Target, a glutaredoxin-like domain from Thermoleophilaceae: MTGEELVFVGKAGCHLCLERAEWVRAAARSRGLRLVELDASLDPALERLYGRRVPVLLHRERVLAELDFGPDELASALDRLIA

Starting nanobody: QVQLVESGGGLVQAGDSLRLSCAASGRTDGIRAMGWFRQAPGKERERVASINSIIGYTDYADSVKGRFTISRDNAKRTLYLQMNTLKPEDTAVYYCAAVSRNFNAYWGQGTQVTVSS

This is the structural model for those sequences.
Amino acid sequence: MTGEELVFVGKAGCHLCLERAEWVRAAARSRGLRLVELDASLDPALERLYGRRVPVLLHRERVLAELDFGPDELASALDRLIA
Amino acid sequence: QVQLVESGGGLVQAGDSLRLSCAASGRTDGIRAMGWFRQAPGKERERVASINSIIGYTDYADSVKGRFTISRDNAKRTLYLQMNTLKPEDTAVYYCAAVSRNFNAYWGQGTQVTVSS
């Protein structure tokens, strides 16, 4: 990863993840941002770092949004990123 | 909804190579990541290797780096694990796992790999 993409981390069984992943996918696509999706279920390092914090959206290893974020919060974070 | 079937396990000698296959069937169009796990008798199951299905990003456990290679053939819906320079400590049941874009996890029933010294 070059550090320029958005990184979304989820895991199997995460009730908050599906709806937020759909929001993140749409918001990234509409802004021309590249998105990498990772899963903590298959990666012990991700599980240790983010397993209790999923869903997590990152850019350059900084958290833009996590857990129970809403669509307006997401849009604001992404708009600040590309401004 | 997704079935995973491993094959290619067996009894080999230390230093040998072996290639495991994992055939995926059912609703496989939503699988975003796959991986290989293993469990030796009396030990916890550990991740061996994983691959992100969209961008091909791979990662490996330290104990297998340089010896094992994960790969995928999307047309055949098959995940592979090439295991070179096998050691007795690689002896385990090897499991294929997959995670969908809807955050469901699927597991195969496993294939035994036994490496004699």

Effects on binding are inferred from predicted structures, and neither structures nor outcomes have been measured. Numbering runs sequentially along each chain, without an antibody scheme.

On the target, the site includes a patch spanning Phe8 to Ala21, nearby Arg25, and a stretch from Val36 to Leu46 that mixes acidic and hydrophobic side chains. The nanobody's Phe103 lies in the patch, Arg32 and Arg101 form salt bridges to target Glu37, and Phe37 and Val99 rest on target Leu42.

## Round 1

With R32K, F103H and N104Q, the nanobody is predicted to bind far worse than the start, and no reliable pose emerges. Phe103 in CDR3 had nestled against target Phe8, Gly10, Lys11, Cys17, Leu18 and Ala21. Polar histidine may suit that largely nonpolar surface poorly, though the other mutations could contribute.

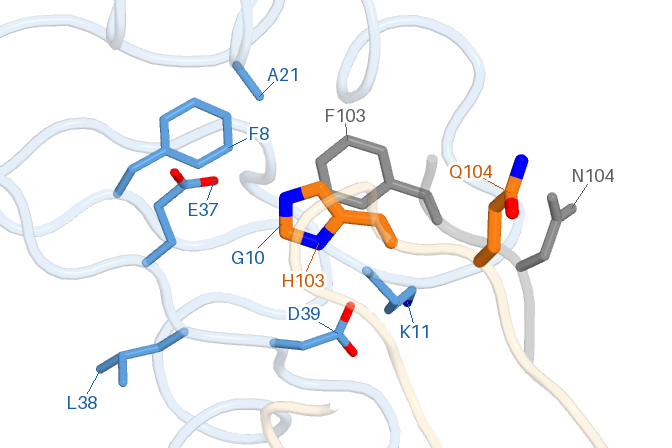
F103H and N104Q near target Phe8, Gly10 and Lys11, with old side chains gray, new ones orange and target residues blue. Only one of the repeated predictions is pictured each time, with dashes for its possible hydrogen bonds; the text counts only contacts that most of the models share.

## Round 2

I54P and A105F are predicted to bind better and become the running best. In CDR3, Ala105 only grazed target Ala12, whereas Phe105 covers Ala12, Ser41 and Leu42, plausibly burying more nonpolar surface. Pro54 just reaches target Glu37 and might help by stiffening CDR2.

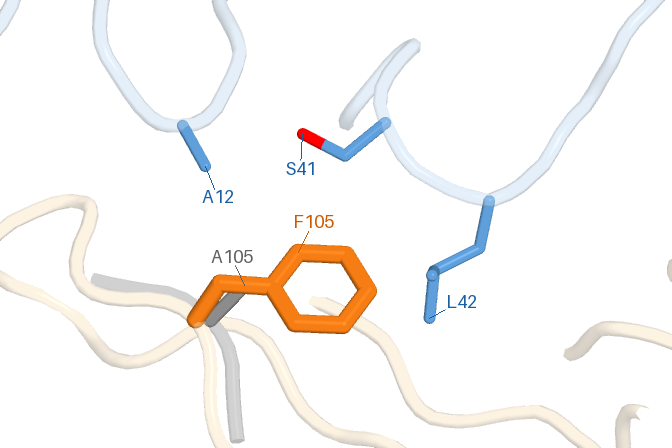
A105F beside target Ala12, Ser41 and Leu42.

## Round 3

M34Y with N52W is predicted to bind worse than the running best. Trp52 in CDR2 lies against target Leu38, Asp39 and Leu42, but Asn52's hydrogen bond to the Asp39 backbone disappears, as do those from binder Arg32 and Ser50. The added bulk may disturb this polar fit. Residue 34 remains marginal to the interface.

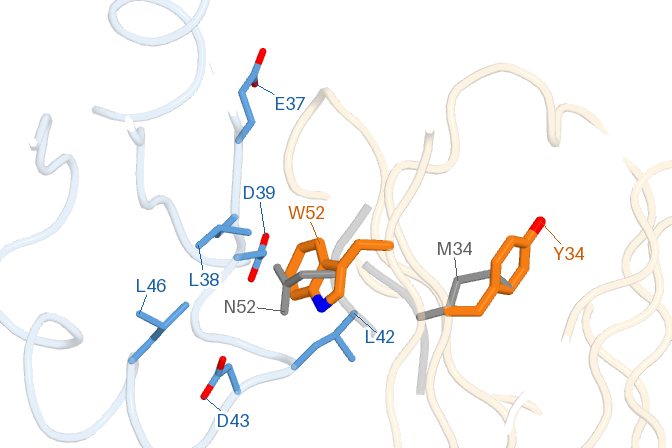
N52W and M34Y near target Leu38, Asp39 and Leu42.

## Round 4

R32T, S53V and I55L give a design predicted to bind better, which is carried forward. Thr32 in CDR1 gives up salt bridges to target Glu37 and Asp39, but also removes a positive charge near target Arg25. Binder Arg101 regains its bridge to Glu37. Leu55 extends its position's packing from target Val36 to Leu38, while Val53 makes no lasting contact. Less repulsion and broader packing may both help.

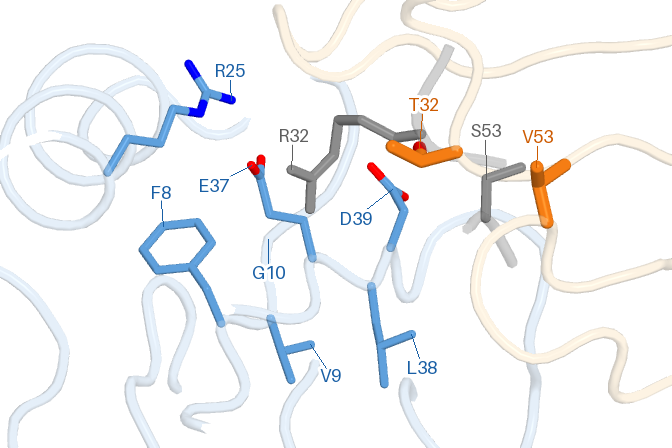
R32T and S53V near target Arg25, Glu37 and Asp39.

## Round 5

Predicted binding is worse with T32N, S100D, N102D and F105M. Met105 keeps target Ala12 but loses Ser41 and Leu42, suggesting that a flexible chain covers less than the ring. Asn32 only brushes target Glu37, Asp100 has no stable contact, and Asp102 still meets target Leu18.

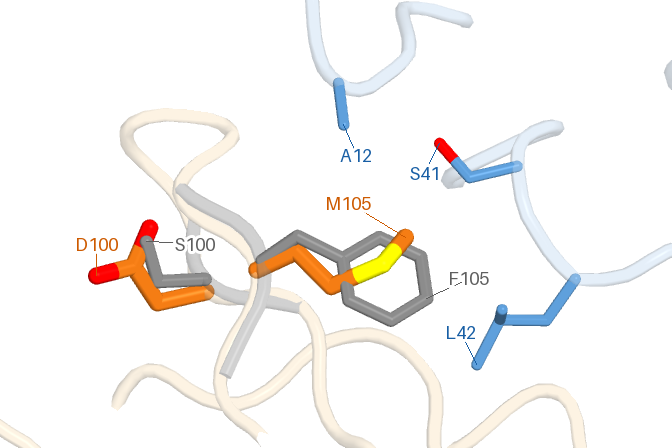
F105M and S100D with target Ala12, Ser41 and Leu42.

## Round 6

The A33L and F103N variant is predicted to bind far worse. It adopts a different pose, with Asn103 on target Leu42, away from the old patch, and residue 33 shifted from target Leu42 to Asp43. Losing the aromatic anchor is a plausible cause, as is crowding by Leu33.

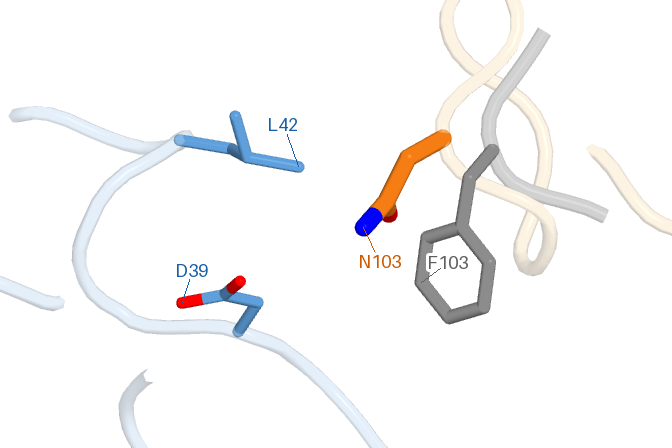
F103N near target Asp39 and Leu42, with the old binder laid onto the new pose.

## Round 7

Combining M34Y, V99A and N102L yields a design predicted to bind far worse. Val99 in CDR3 touched target Asp39 and Leu42, but the shorter alanine reaches only Asp39. Leu102 has less contact with target Leu18 than asparagine had, and Tyr34 stays peripheral. Thinner packing may explain part of the drop.

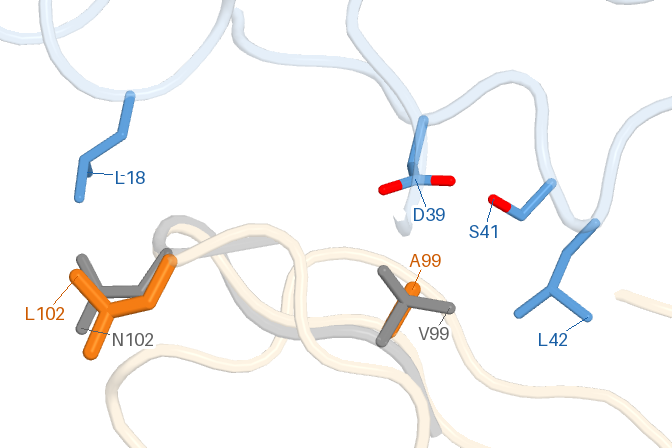
V99A and N102L near target Leu18, Asp39 and Leu42.

## Round 8

S50N, F103Y and F105Y together are predicted to bind far worse. Asn50 in CDR2 loses serine's hydrogen bond to the target Leu42 backbone. Tyr103 no longer meets target Phe8, while Tyr105 keeps its position's contacts. Burying a hydroxyl can be costly, but these small contact changes only partly explain so large a decline.

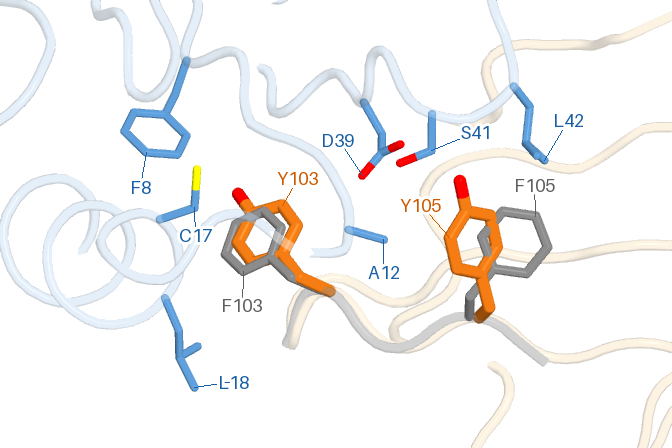
F103Y and F105Y with target Phe8, Ala12, Leu18 and Leu42.

## Round 9

With T32E and S100R, predicted binding is far worse and the pose is uncertain. Thr32 sat at the edge of target Glu37 and Asp39, where glutamate could be repelled. Ser100 only skimmed Asp39, and arginine's effect there is unclear.

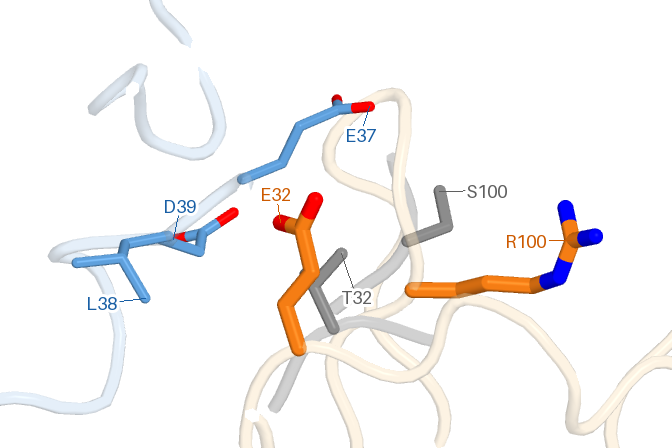
T32E and S100R near target Glu37, Leu38 and Asp39.

## Round 10

T32R, L55F and F103W are also predicted to bind far worse. Arg32 pairs with target Glu37 and again approaches Arg25, while binder Arg101 loses its salt bridge. Trp103 keeps target Phe8, Gly10 and Lys11 but leaves Cys17, Leu18 and Ala21, perhaps because it is too large. Phe55 adds contact with target Met1.

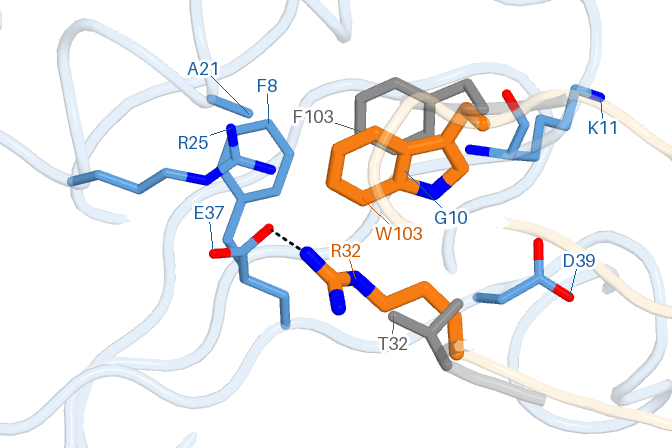
F103W and T32R near target Phe8, Lys11, Arg25 and Glu37.

## Round 11

The pair G35P and F105Y is predicted to bind far worse, with no dependable pose. Gly35 barely reached target Leu42, and proline could distort its strand. Tyr105 kept its contacts in round 8, which makes proline the likelier suspect.

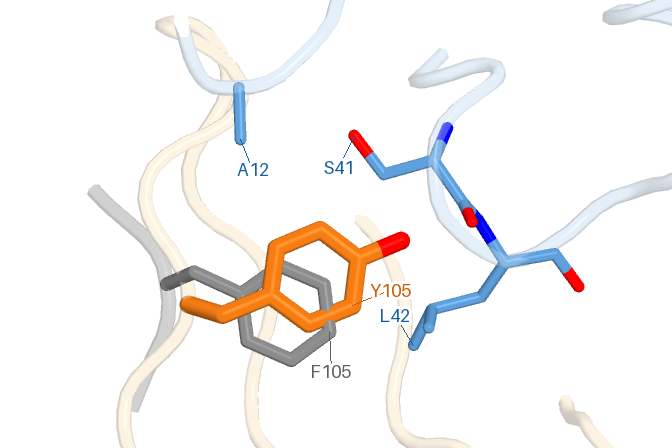
F105Y near target Ala12, Ser41 and Leu42, with the variant laid onto the earlier design's pose.

## Round 12

S50R, L55F and F105M leave the nanobody predicted to bind far worse, again without a settled pose. Ser50 and Phe105 both lay against target Leu42, where arginine may not fit and methionine previously lost contact. The effect of replacing Leu55, beside target Val36 and Leu38, cannot be separated.

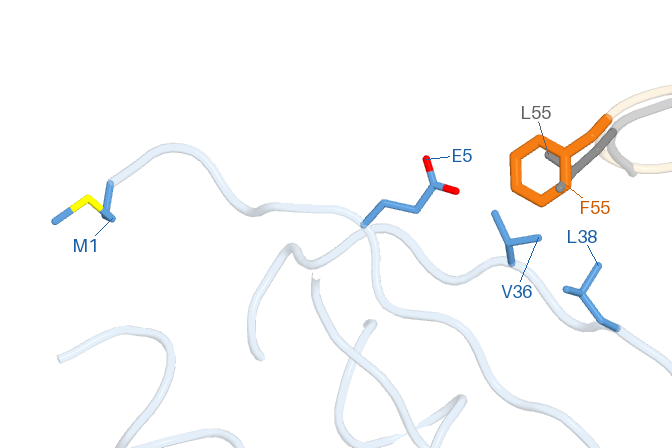
L55F near target Met1, Val36 and Leu38.

## Round 13

A design carrying S50T, A97V and F103T is predicted to bind far worse. Thr50 preserves the hydrogen bond to target Leu42, and Val97 packs against that leucine. Thr103, however, reaches only target Ala12 and Leu18, and binder Arg101 loses its backbone hydrogen bond to target Arg25. The vacated patch seems the likeliest cause.

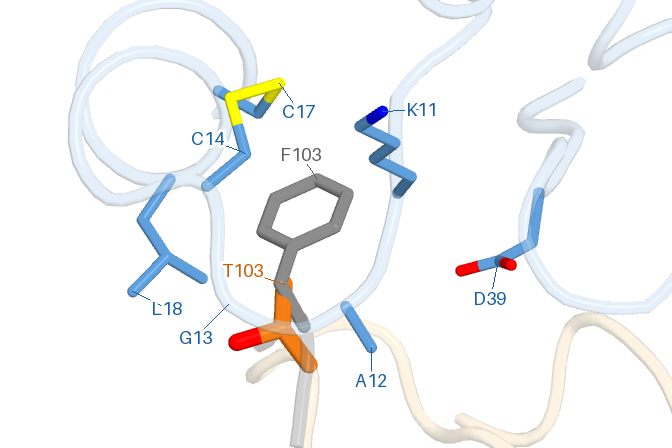
F103T near target Ala12, Cys17 and Leu18.

## Round 14

For D59E, S100R and R101S, predicted binding is far worse. Ser101 keeps the backbone hydrogen bond to target Arg25 but loses the packing there and the salt bridge to Glu37, which probably outweighed arginine's repulsion. Glu59 meets target Pro44 while bringing negative charge near Asp43. Arg100 finds no steady partner.

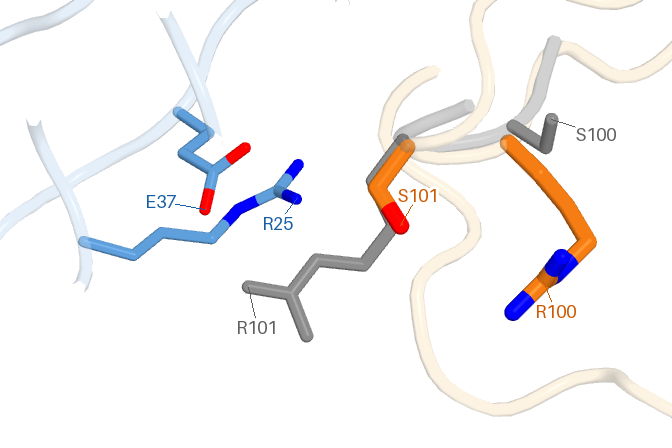
R101S and S100R with target Arg25 and Glu37.

## Round 15

G30S, Y57T, S100L and N102D are predicted to bind better and become the running best. Ser30 and Leu100 make no consistent contact, Thr57 grazes target Asp43, and Asp102 loosens contact with target Leu18. Elsewhere, binder Ala33 meets target Asp39, Asn52 hydrogen-bonds to target Asp43, and Phe103 regains a backbone hydrogen bond with target Gly13, though Leu55 leaves target Val36. The benefit may come indirectly from loop shape. N102D also appeared in round 5, so it is no guarantee of improvement.

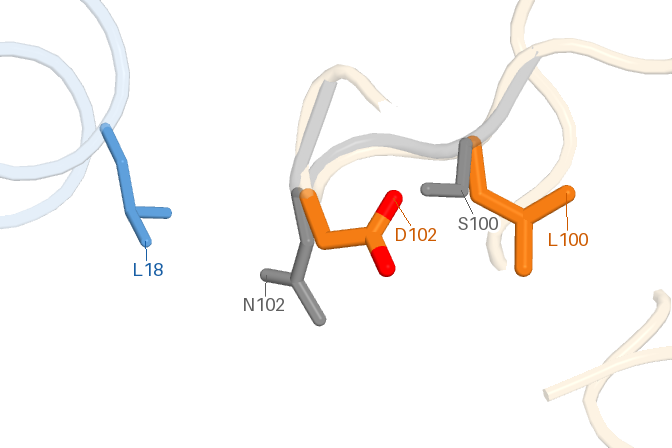
N102D and S100L with target Leu18.

## Round 16

N52Y with F105H is predicted to bind far worse, and its placement is unreliable. Asn52 had hydrogen-bonded to target Asp43, and Phe105 had covered target Ala12, Ser41 and Leu42. Tyrosine may crowd the first site, and histidine may be too polar for the second.

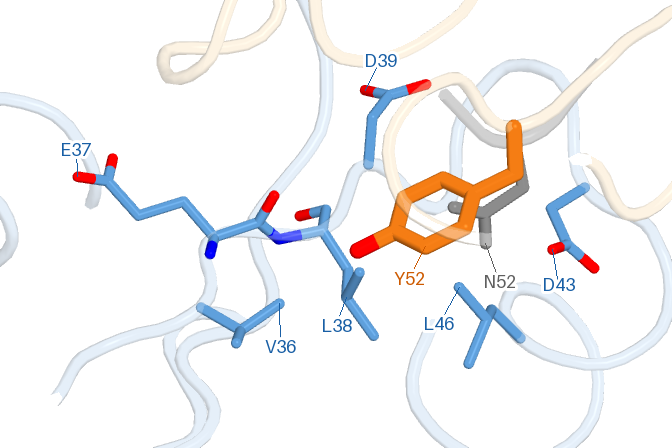
N52Y near target Asp39 and Asp43, with the variant laid onto the earlier design's pose.

## What the predictions favor

The best design comes from round 15. It has a confidently modelled interface and is predicted to bind far better than the start, carrying G30S, R32T, S53V, I54P, I55L, Y57T, S100L, N102D and A105F.

Final sequence: QVQLVESGGGLVQAGDSLRLSCAASGRTDSITAMGWFRQAPGKERERVASINVPLGTTDYADSVKGRFTISRDNAKRTLYLQMNTLKPEDTAVYYCAAVLRDFNFYWGQGTQVTVSS

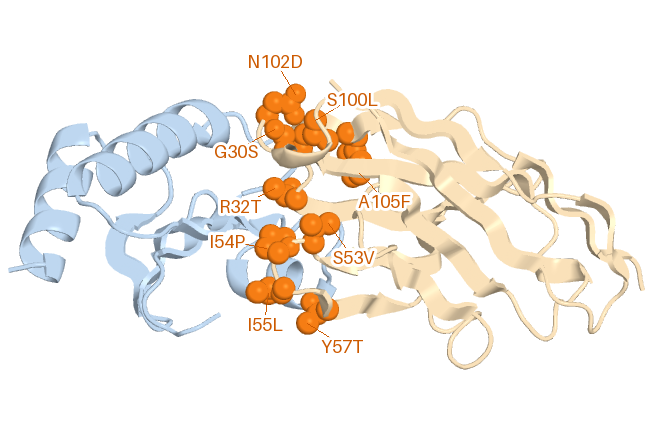
The final complex, with the target pale blue, the binder pale orange and side chains that differ from the start as orange spheres.

Every round combines mutations, so single-position preferences remain inferences. The predictions favor two CDR3 phenylalanines: Phe103 in the patch around target Phe8, Cys17 and Leu18, and Phe105 across target Ala12, Ser41 and Leu42. Every design replacing either has worse predicted binding, even when the replacement is aromatic.

Target Leu42 is further enclosed by binder Ala33, Phe37 and Val99, with a small hydroxyl side chain at 50 bonding to its backbone. Binder Pro54 and Leu55 supply nonpolar cover around target Val36 and Leu38. The favored polar partners are Arg101 for target Glu37 and Arg25, and Asn52 for target Asp43, with neutral threonine at binder position 32.

The predictions argue against charge at binder position 32, bulky residues at 50 or 52, proline at 35, arginine at 100, and shortening Val99 or Arg101.